The target was a formyl transferase N-terminal domain-containing protein: MVQQWEGDWILSFKSDFILAPDVITKARRGAINFHPAPVKYRGIGGYQYAIDNKDTNFGVTCHYIDSQIDHGNIIKVTEFGIISGETPESLMSRTAAYALSLFHEISARIRNAQEIPHVNIQWLGKLYTRTQLSTYLSCRKKRSTA

The starting antibody Fv, numbered sequentially along each chain, was: VH: DVQLQESGPSLVKPSQTLSLTCSVTGDVEEVETASWIRKFPGNRLEYMGFVNEEDETYYNPSLKSRISITRDTSKNQYYLDLNSVTTEDTATYYCANGSSEYWGQGTLVTVSA VL: DIVLTQSPATLSVTPGNSVSLSCRASQSVTFQLHWYQQKSHESPRLLIKYASQSLSGIPSRFSGSGSGTDFTLSINSVETEDFGMYFCQQRRIFEITFGGGTKLEIK

A model of the two together, with the target as the first chain:
Amino acid sequence: MVQQWEGDWILSFKSDFILAPDVITKARRGAINFHPAPVKYRGIGGYQYAIDNKDTNFGVTCHYIDSQIDHGNIIKVTEFGIISGETPESLMSRTAAYALSLFHEISARIRNAQEIPHVNIQWLGKLYTRTQLSTYLSCRKKRSTA
Amino acid sequence: DVQLQESGPSLVKPSQTLSLTCSVTGDVEEVETASWIRKFPGNRLEYMGFVNEEDETYYNPSLKSRISITRDTSKNQYYLDLNSVTTEDTATYYCANGSSEYWGQGTLVTVSA
Amino acid sequence: DIVLTQSPATLSVTPGNSVSLSCRASQSVTFQLHWYQQKSHESPRLLIKYASQSLSGIPSRFSGSGSGTDFTLSINSVETEDFGMYFCQQRRIFEITFGGGTKLEIK
Repeated sequence: MVQQWEGDWILSFKSDFILAPDVITKARRGAINFHPAPVKYRGIGGYQYAIDNKDTNFGVTCHYIDSQIDHGNIIKVTEFGIISGETPESLMSRTAAYALSLFHEISARIRNAQEIPHVNIQWLGKLYTRTQLSTYLSCRKKRSTA
Repeated sequence: DVQLQESGPSLVKPSQTLSLTCSVTGDVEEVETASWIRKFPGNRLEYMGFVNEEDETYYNPSLKSRISITRDTSKNQYYLDLNSVTTEDTATYYCANGSSEYWGQGTLVTVSA
Repeated sequence: DIVLTQSPATLSVTPGNSVSLSCRASQSVTFQLHWYQQKSHESPRLLIKYASQSLSGIPSRFSGSGSGTDFTLSINSVETEDFGMYFCQQRRIFEITFGGGTKLEIK
């Protein structure tokens, strides 16, 4: 997890964790998160779910931080294809690279006082929690050993 | 489909603690973060604060010395405690989810001697 | 504190006509502004989120525009059920504040 200030902004990267409200309120111009999943997968476990669901695409979602996890106003989504034979581990590594690229794009716009993108894209689906992922992986393991 | 409903006393004496409960029924998982908002006589709305799924809170600075927002996930309930009330705390109190798509019906609380 | 100033305070309109309600912020809130409707004896109802995003179940005659400090709620062809109070709310981070409201009433 990486936090980085850009002037009066907070930029949060690879957020598996919720930023505390007292940290976020110190950002006078706004707080932005780079969520390493597409809008379909709020929370954690997206790599495993996407592979198991046989999704064809994955992505990174840049959004304003809000009181609900991975639910703030969306700035930009980067999509990319899931490749044949991909594992959750390889997808995570590739997603991190796309997330870093998007982070540099948005950081550069902030540094250059350029307008931050605004898209009419809304979040989908429910919040996936750590407890839900743990239960899911336990059930998945049982099916695999059968 | 989710329903929120506020409950608690309608009359509280000055200097006492106002305690309200927000009860959630239906699709309770859709209330990820619970908020409290109040409306004063004269139609002024004030955001009071929230509690999220990690029990982290935010309180309006004007209230932070007097307010506590908590939750009990086993009961699907959220609680507001406002200490040391005065007549200026007379308002209709609402609970809502974090995105403010779901609101309770509101409960009027009068603070008077 | 970010102050939201709504104008006009009261807007009288004949049903069928279109209106625009203004919300001005004392500082930029980017696109993080919501609009609510509240009718007598009812809870607030979210109409528009993030300046211009629609919600399921809200009539298409409601639309929002603007960014930064200047925001508009438009109601195309006002219906009798639309009369009531309208509030803007900014959500730039967690310092959430509301405007003073605009009363929409029959002319």

Binding was never measured; every structure and outcome here is a computed prediction.

## Variant 1: H:Glu32 and L:Lys49

The verdict on H:Glu32→Leu + L:Lys49→His was a large predicted loss of binding. (H: and L: mark the binder's heavy and light chains; unprefixed residues are the target's.) H:Glu32, in CDR-H1, had formed a salt bridge with Arg42, hydrogen-bonded to Gln68 and rested against Leu127, while framework residue L:Lys49 had hydrogen-bonded to Gln122. The variant could not be placed reliably on the target. Leucine cannot replace those polar bonds and histidine is shorter than lysine, so either swap may have hurt. The starting design remained the reference.

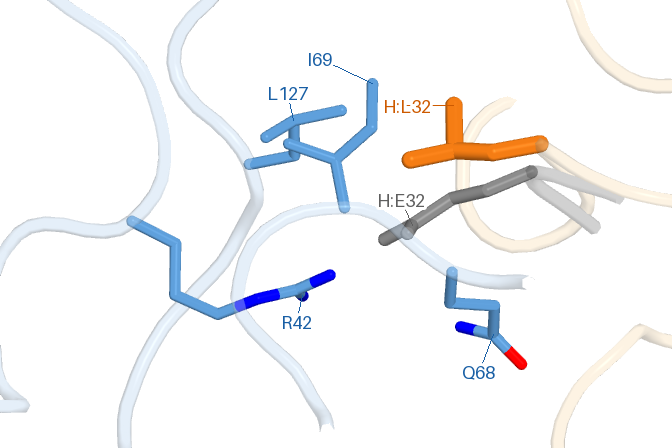
H:Glu32→Leu is overlaid on the earlier pose near Arg42, Gln68 and Leu127, with the old side chain gray, the new one orange and target residues blue. In every panel, a dashed line is a polar contact in that particular model; some don't hold up in repeat predictions, and the text doesn't count them.

## Variant 2: L:Thr30 and L:Phe31

With L:Thr30→Gly + L:Phe31→Leu, both in CDR-L1, predicted binding weakened. Glycine gave up threonine's packing against Tyr64, whereas leucine still met His118. The pose shifted, adding hydrogen bonds to Gln122 and Ser67 but costing CDR-L3 contacts with Pro21, Ala27 and Gly30. This suggested that CDR-L1 helped position the neighboring loop. Neither swap was kept.

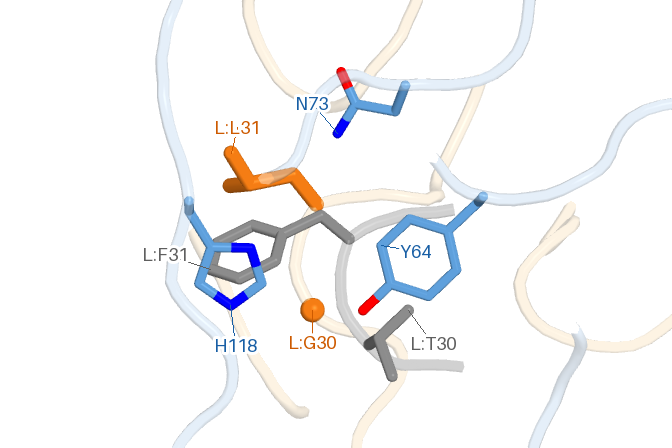
L:Thr30→Gly + L:Phe31→Leu is shown with Tyr64, Asn73 and His118.

## Variant 3: H:Glu53 and L:Phe94

When the binder took on H:Glu53→Tyr + L:Phe94→Tyr, the result was a predicted improvement in binding. In CDR-H2, tyrosine packed against Leu127, which glutamate had only grazed. In CDR-L3, the added hydroxyl bonded to the backbone of Leu19, and the ring stayed against Pro21, Ile24 and Ser67. Either could explain the gain, which came despite H:Glu54 approaching the similarly charged Asp16. This variant became the reference.

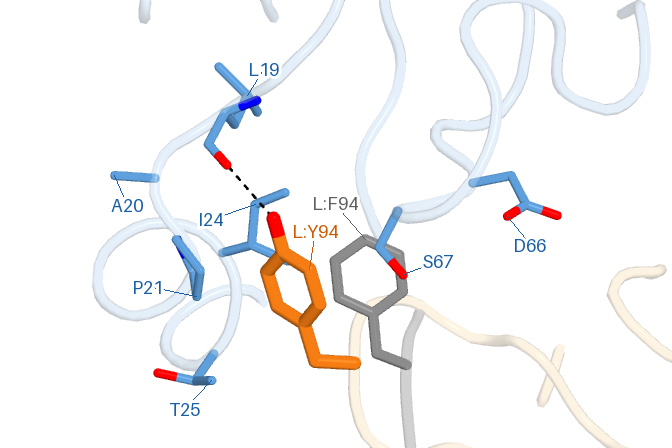
L:Phe94→Tyr is shown among Leu19, Pro21, Ile24 and Ser67.

## Variant 4: L:Ile93

L:Ile93→Phe was tried, and modelled binding dropped. This CDR-L3 isoleucine had nestled against Ile24, Ala27 and Gly30, its backbone hydrogen-bonded to Ser67. Phenylalanine merely brushed Arg28 and Ser67, and H:Phe50 also lost its packing with Ser67. The rigid ring was probably a poor fit for a spot that accommodated a smaller, branched side chain. The reference was unchanged.

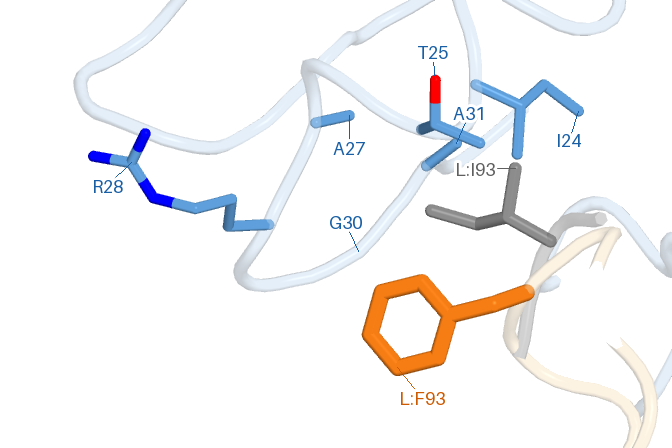
L:Ile93→Phe appears beside Ile24, Ala27, Arg28 and Gly30.

## Variant 5: L:Ser54 and L:Tyr94

The prediction was that L:Ser54→Arg + L:Tyr94→Gly greatly weakened binding. L:Ser54, in CDR-L2, had scarcely reached Gln122, whereas L:Tyr94 had supplied the Leu19 backbone bond and packing against Pro21, Ile24 and Ser67. No dependable pose emerged. Glycine may have emptied that site and loosened CDR-L3, but the bulky, charged arginine could also have interfered. Both swaps were dropped.

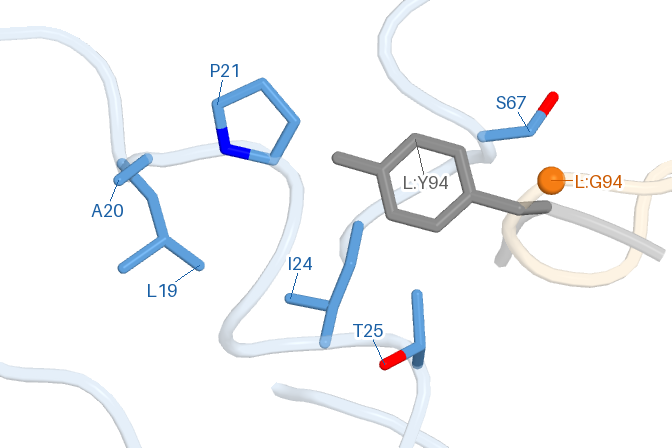
L:Tyr94→Gly is drawn with Leu19, Pro21, Ile24 and Ser67.

## Variant 6: H:Glu30 and L:Gln32

In the H:Glu30→Asp + L:Gln32→Gly variant, the binder's predicted hold on the target was far weaker. H:Glu30, in CDR-H1, had only a glancing contact with Arg42, while L:Gln32, in CDR-L1, had hydrogen-bonded to the backbone of Ile65. The new complex was too uncertain to interpret. Removing the glutamine amide seemed the likelier cause, although neither swap was tested alone. The reference stood.

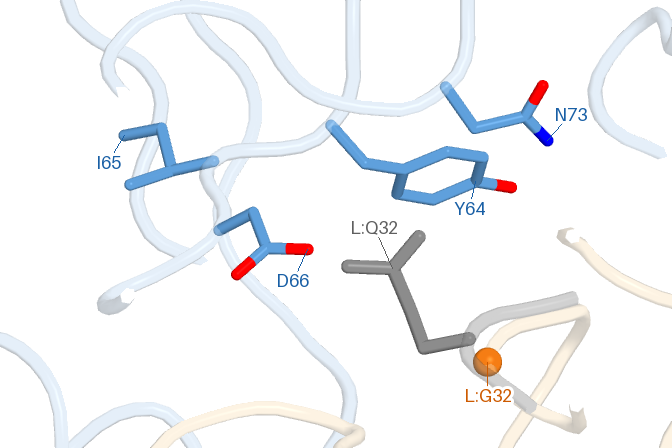
L:Gln32→Gly is shown near Tyr64, Ile65, Asp66 and Asn73.

## Variant 7: L:Gln53

For L:Gln53→Arg, the verdict was a large loss of computed binding. This CDR-L2 glutamine had hydrogen-bonded to Asn73 and lain against Gln122. Arginine alone was enough to leave the binder without a convincing pose, suggesting that this patch of neutral amides did not tolerate its length or positive charge. Glutamine stayed.

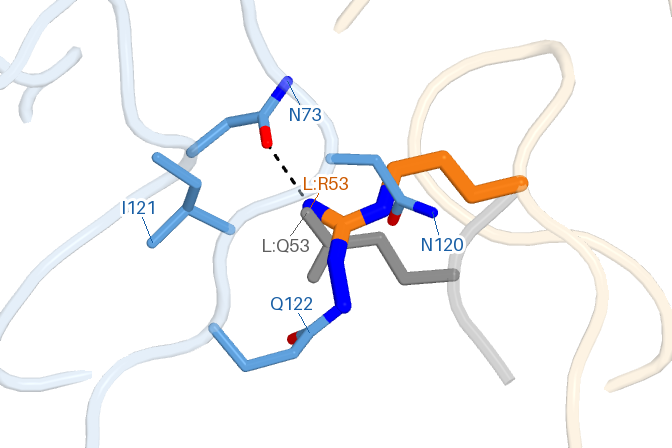
L:Gln53→Arg appears with Asn73, Asn120, Ile121 and Gln122.

## Variant 8: L:Thr30

With L:Thr30→Asn, predicted binding improved. Asparagine preserved the Tyr64 packing that glycine had lost and added a hydrogen bond to the backbone of Arg29, plausibly because its amide reaches farther than threonine's hydroxyl. Elsewhere, L:Gln53 lost its bond to Asn73 and L:Ile93 its backbone bond to Ser67, so neither bond appeared essential. The swap joined the reference.

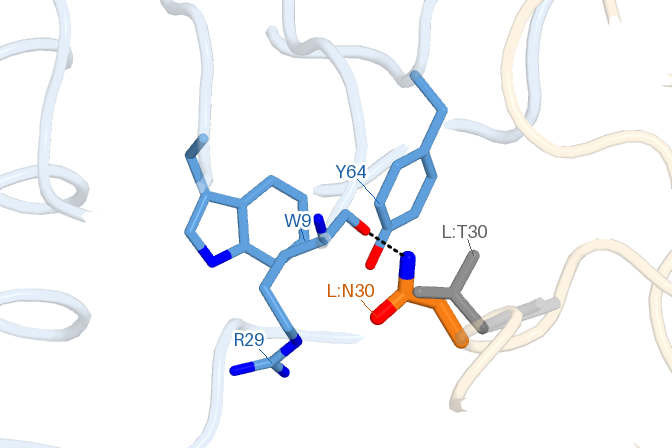
L:Thr30→Asn is shown beside Trp9, Arg29 and Tyr64.

## Variant 9: H:Val28 and L:Ser52

Giving the binder H:Val28→Pro + L:Ser52→Asp resulted in better modelled binding. In CDR-L2, aspartate hydrogen-bonded to His118, where serine had made no lasting contact; a carboxylate is a good acceptor for a histidine NH. Neither valine nor proline at H:28 engaged the target consistently, though proline may have helped by stiffening CDR-H1. Both swaps were carried forward.

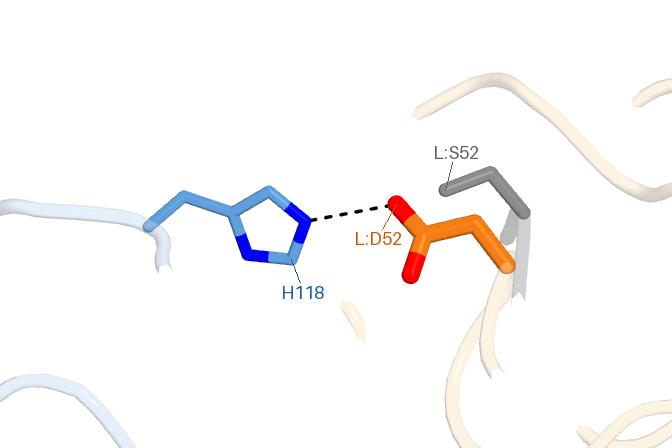
L:Ser52→Asp is drawn with His118.

## Variant 10: L:Arg92 and L:Ile93

L:Arg92→Glu + L:Ile93→Phe was tried, and predicted binding fell sharply. In CDR-L3, arginine had lain along Arg28 and bonded to its backbone, while isoleucine touched Ile24. Both replacements met Arg29 instead, glutamate forming a salt bridge with it and a hydrogen bond to Tyr64. Meanwhile, CDR-H2 lost packing with Ile18, and L:Asn30 with Trp9. The new charge pair apparently could not offset this wider disruption, and neither swap was retained.

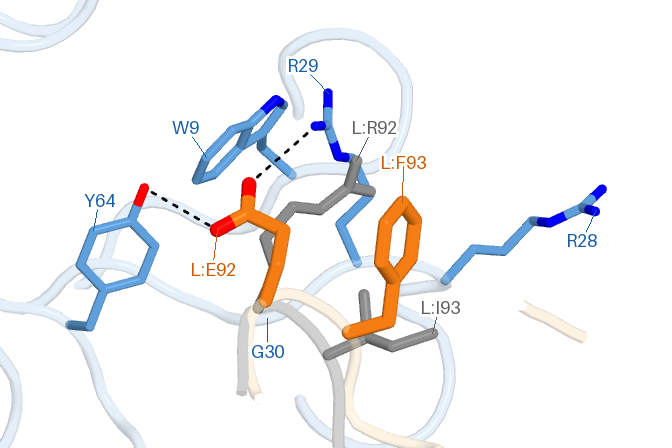
L:Arg92→Glu + L:Ile93→Phe is shown near Arg28, Arg29 and Tyr64, with the old binder overlaid on the new pose.

## Variant 11: H:Thr33 and L:Tyr50

H:Thr33→Tyr + L:Tyr50→Ala was predicted to weaken binding severely. In CDR-H1, tyrosine exchanged threonine's hydrogen bond to the Gln68 backbone for one to Ser67. In CDR-L2, alanine still touched Asn73 but lost the hydrogen bond to Asp66 and the packing against Gly72. Both swaps altered the grip on the same target loop, so either could have been responsible. The reference stayed as it was.

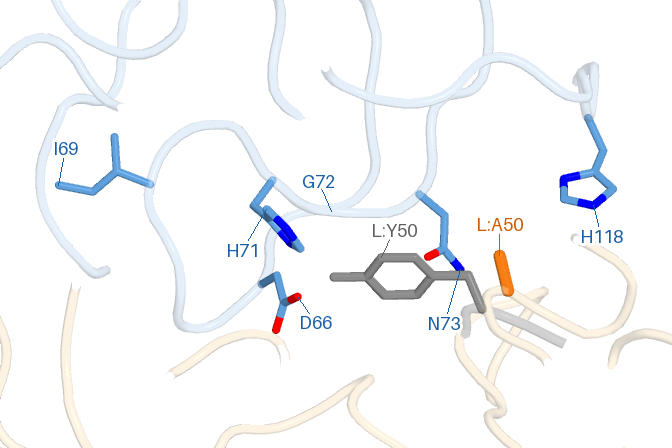
L:Tyr50→Ala appears with Asp66, Gly72 and Asn73.

## Variant 12: L:Tyr94

In the L:Tyr94→Ser variant, the binder's computed hold was about the same. Tyrosine had bonded to the Leu19 backbone and contacted Ile18, Pro21, Ile24 and Ser67. Serine stayed against Pro21, bonded to that residue's backbone and used its own backbone to bond to Thr25. These bonds, with others gained elsewhere, may have compensated for the lost packing, making the ring dispensable. The reference kept tyrosine.

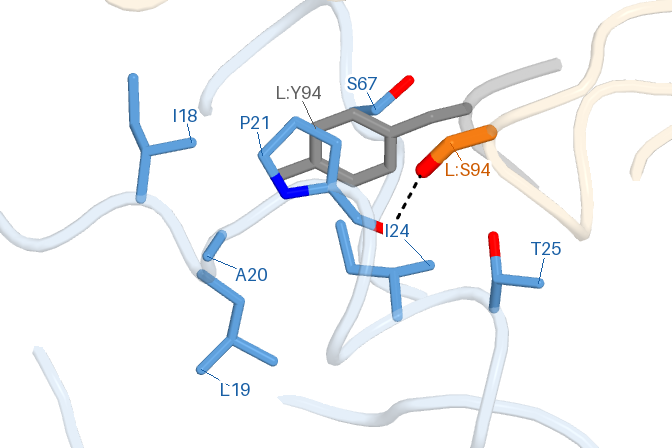
L:Tyr94→Ser is shown among Leu19, Pro21, Ile24 and Thr25.

## Variant 13: H:Phe50 and L:Phe31

The verdict on H:Phe50→Glu + L:Phe31→Leu was a steep loss of predicted binding. H:Phe50, in CDR-H2, had rested against Ile18 and Ser67, and L:Phe31 against His118. No trustworthy pose was found. Putting a carboxylate beside hydrophobic Ile18 was a plausible cause, but the leucine swap had also featured in an earlier loss. Both were discarded.

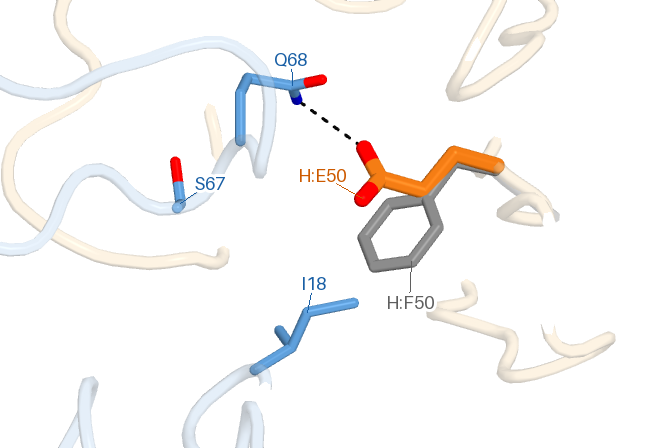
H:Phe50→Glu is drawn beside Ile18, Ser67 and Gln68.

## Variant 14: H:Tyr53 and L:Phe31

With H:Tyr53→Lys + L:Phe31→Arg, modelled binding weakened greatly. In the reference, H:Tyr53 hydrogen-bonded to Asp70 and packed against it, Leu127 and Thr129, while L:Phe31 met His118. The variant's position on the target was unresolved. Flexible, positive side chains probably substituted poorly for one or both rings, even with Asp70 available as a partner for lysine. The reference kept both aromatics.

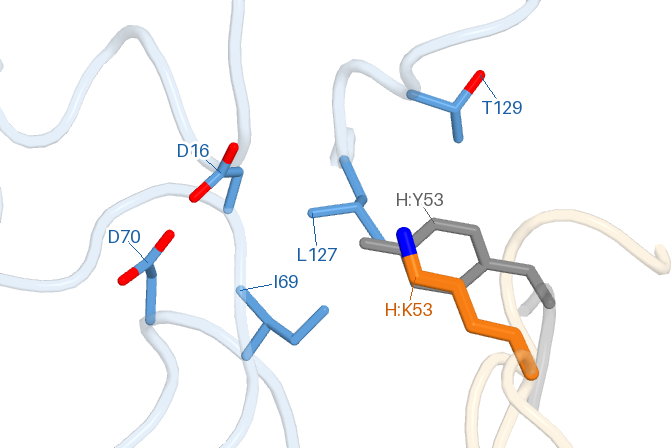
H:Tyr53→Lys appears near Asp70, Leu127 and Thr129.

## Variant 15: H:Glu56

When the binder took on H:Glu56→Asp, predicted binding was essentially unchanged. Both acids packed against Ile18 from CDR-H2, suggesting that this contact did not need glutamate's extra methylene. Glutamate remained in the reference.

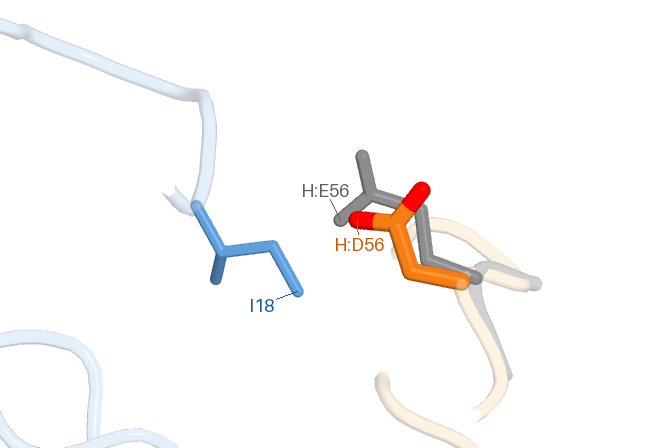
H:Glu56→Asp is shown with Ile18.

## The resulting design

The best design was variant 9, which carried H:Val28→Pro + H:Glu53→Tyr + L:Thr30→Asn + L:Ser52→Asp + L:Phe94→Tyr. It was predicted to bind far better than the starting Fv, with a confidently modelled interface.

Its sequence was: VH: DVQLQESGPSLVKPSQTLSLTCSVTGDPEEVETASWIRKFPGNRLEYMGFVNYEDETYYNPSLKSRISITRDTSKNQYYLDLNSVTTEDTATYYCANGSSEYWGQGTLVTVSA VL: DIVLTQSPATLSVTPGNSVSLSCRASQSVNFQLHWYQQKSHESPRLLIKYADQSLSGIPSRFSGSGSGTDFTLSINSVETEDFGMYFCQQRRIYEITFGGGTKLEIK

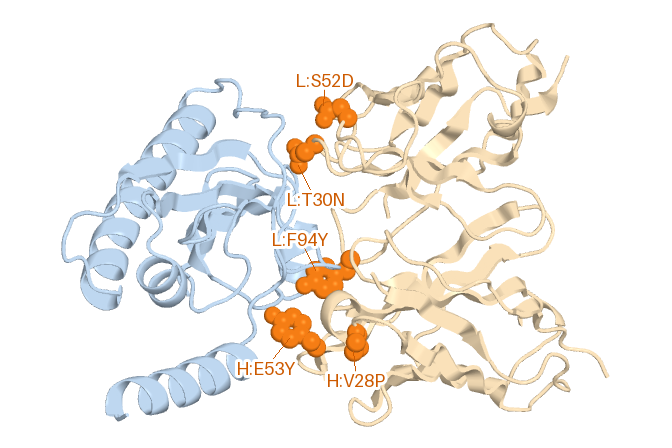
The whole final complex is shown with the target pale blue, the binder pale orange and the side chains that differ from the start as orange spheres.

## What the predictions favored

The predictions favored a polar grip on the target loop from Ile65 to Asn73. L:Arg91 formed a salt bridge with Asp66, L:Tyr50 hydrogen-bonded to the same residue, and the L:Gln32 amide reached the Ile65 backbone. H:Thr33, H:Ser35 and H:Tyr47 bonded to Gln68, and the acidic H:Glu32 paired with nearby Arg42. None of these positions was varied alone, so their individual importance remained an inference.

Around this core, the favored design placed aromatics at H:50 against Ile18, at H:53 against Asp70 and Leu127, and at L:31 against His118, where L:Asp52 added a hydrogen bond. Single swaps gave the clearest preferences: asparagine over threonine at L:30, glutamine over arginine at L:53, and isoleucine over phenylalanine at L:93. There was latitude at L:94, which accepted either tyrosine or serine, and at H:56, which accepted either acid.

Paired swaps argued, less specifically, against cutting contact residues down to glycine or alanine, replacing interface rings with charged side chains, and reversing the charge of L:Arg92. Overall, the predictions favored keeping the existing packing largely intact while adding hydrogen bonds around it, particularly to the target's backbone.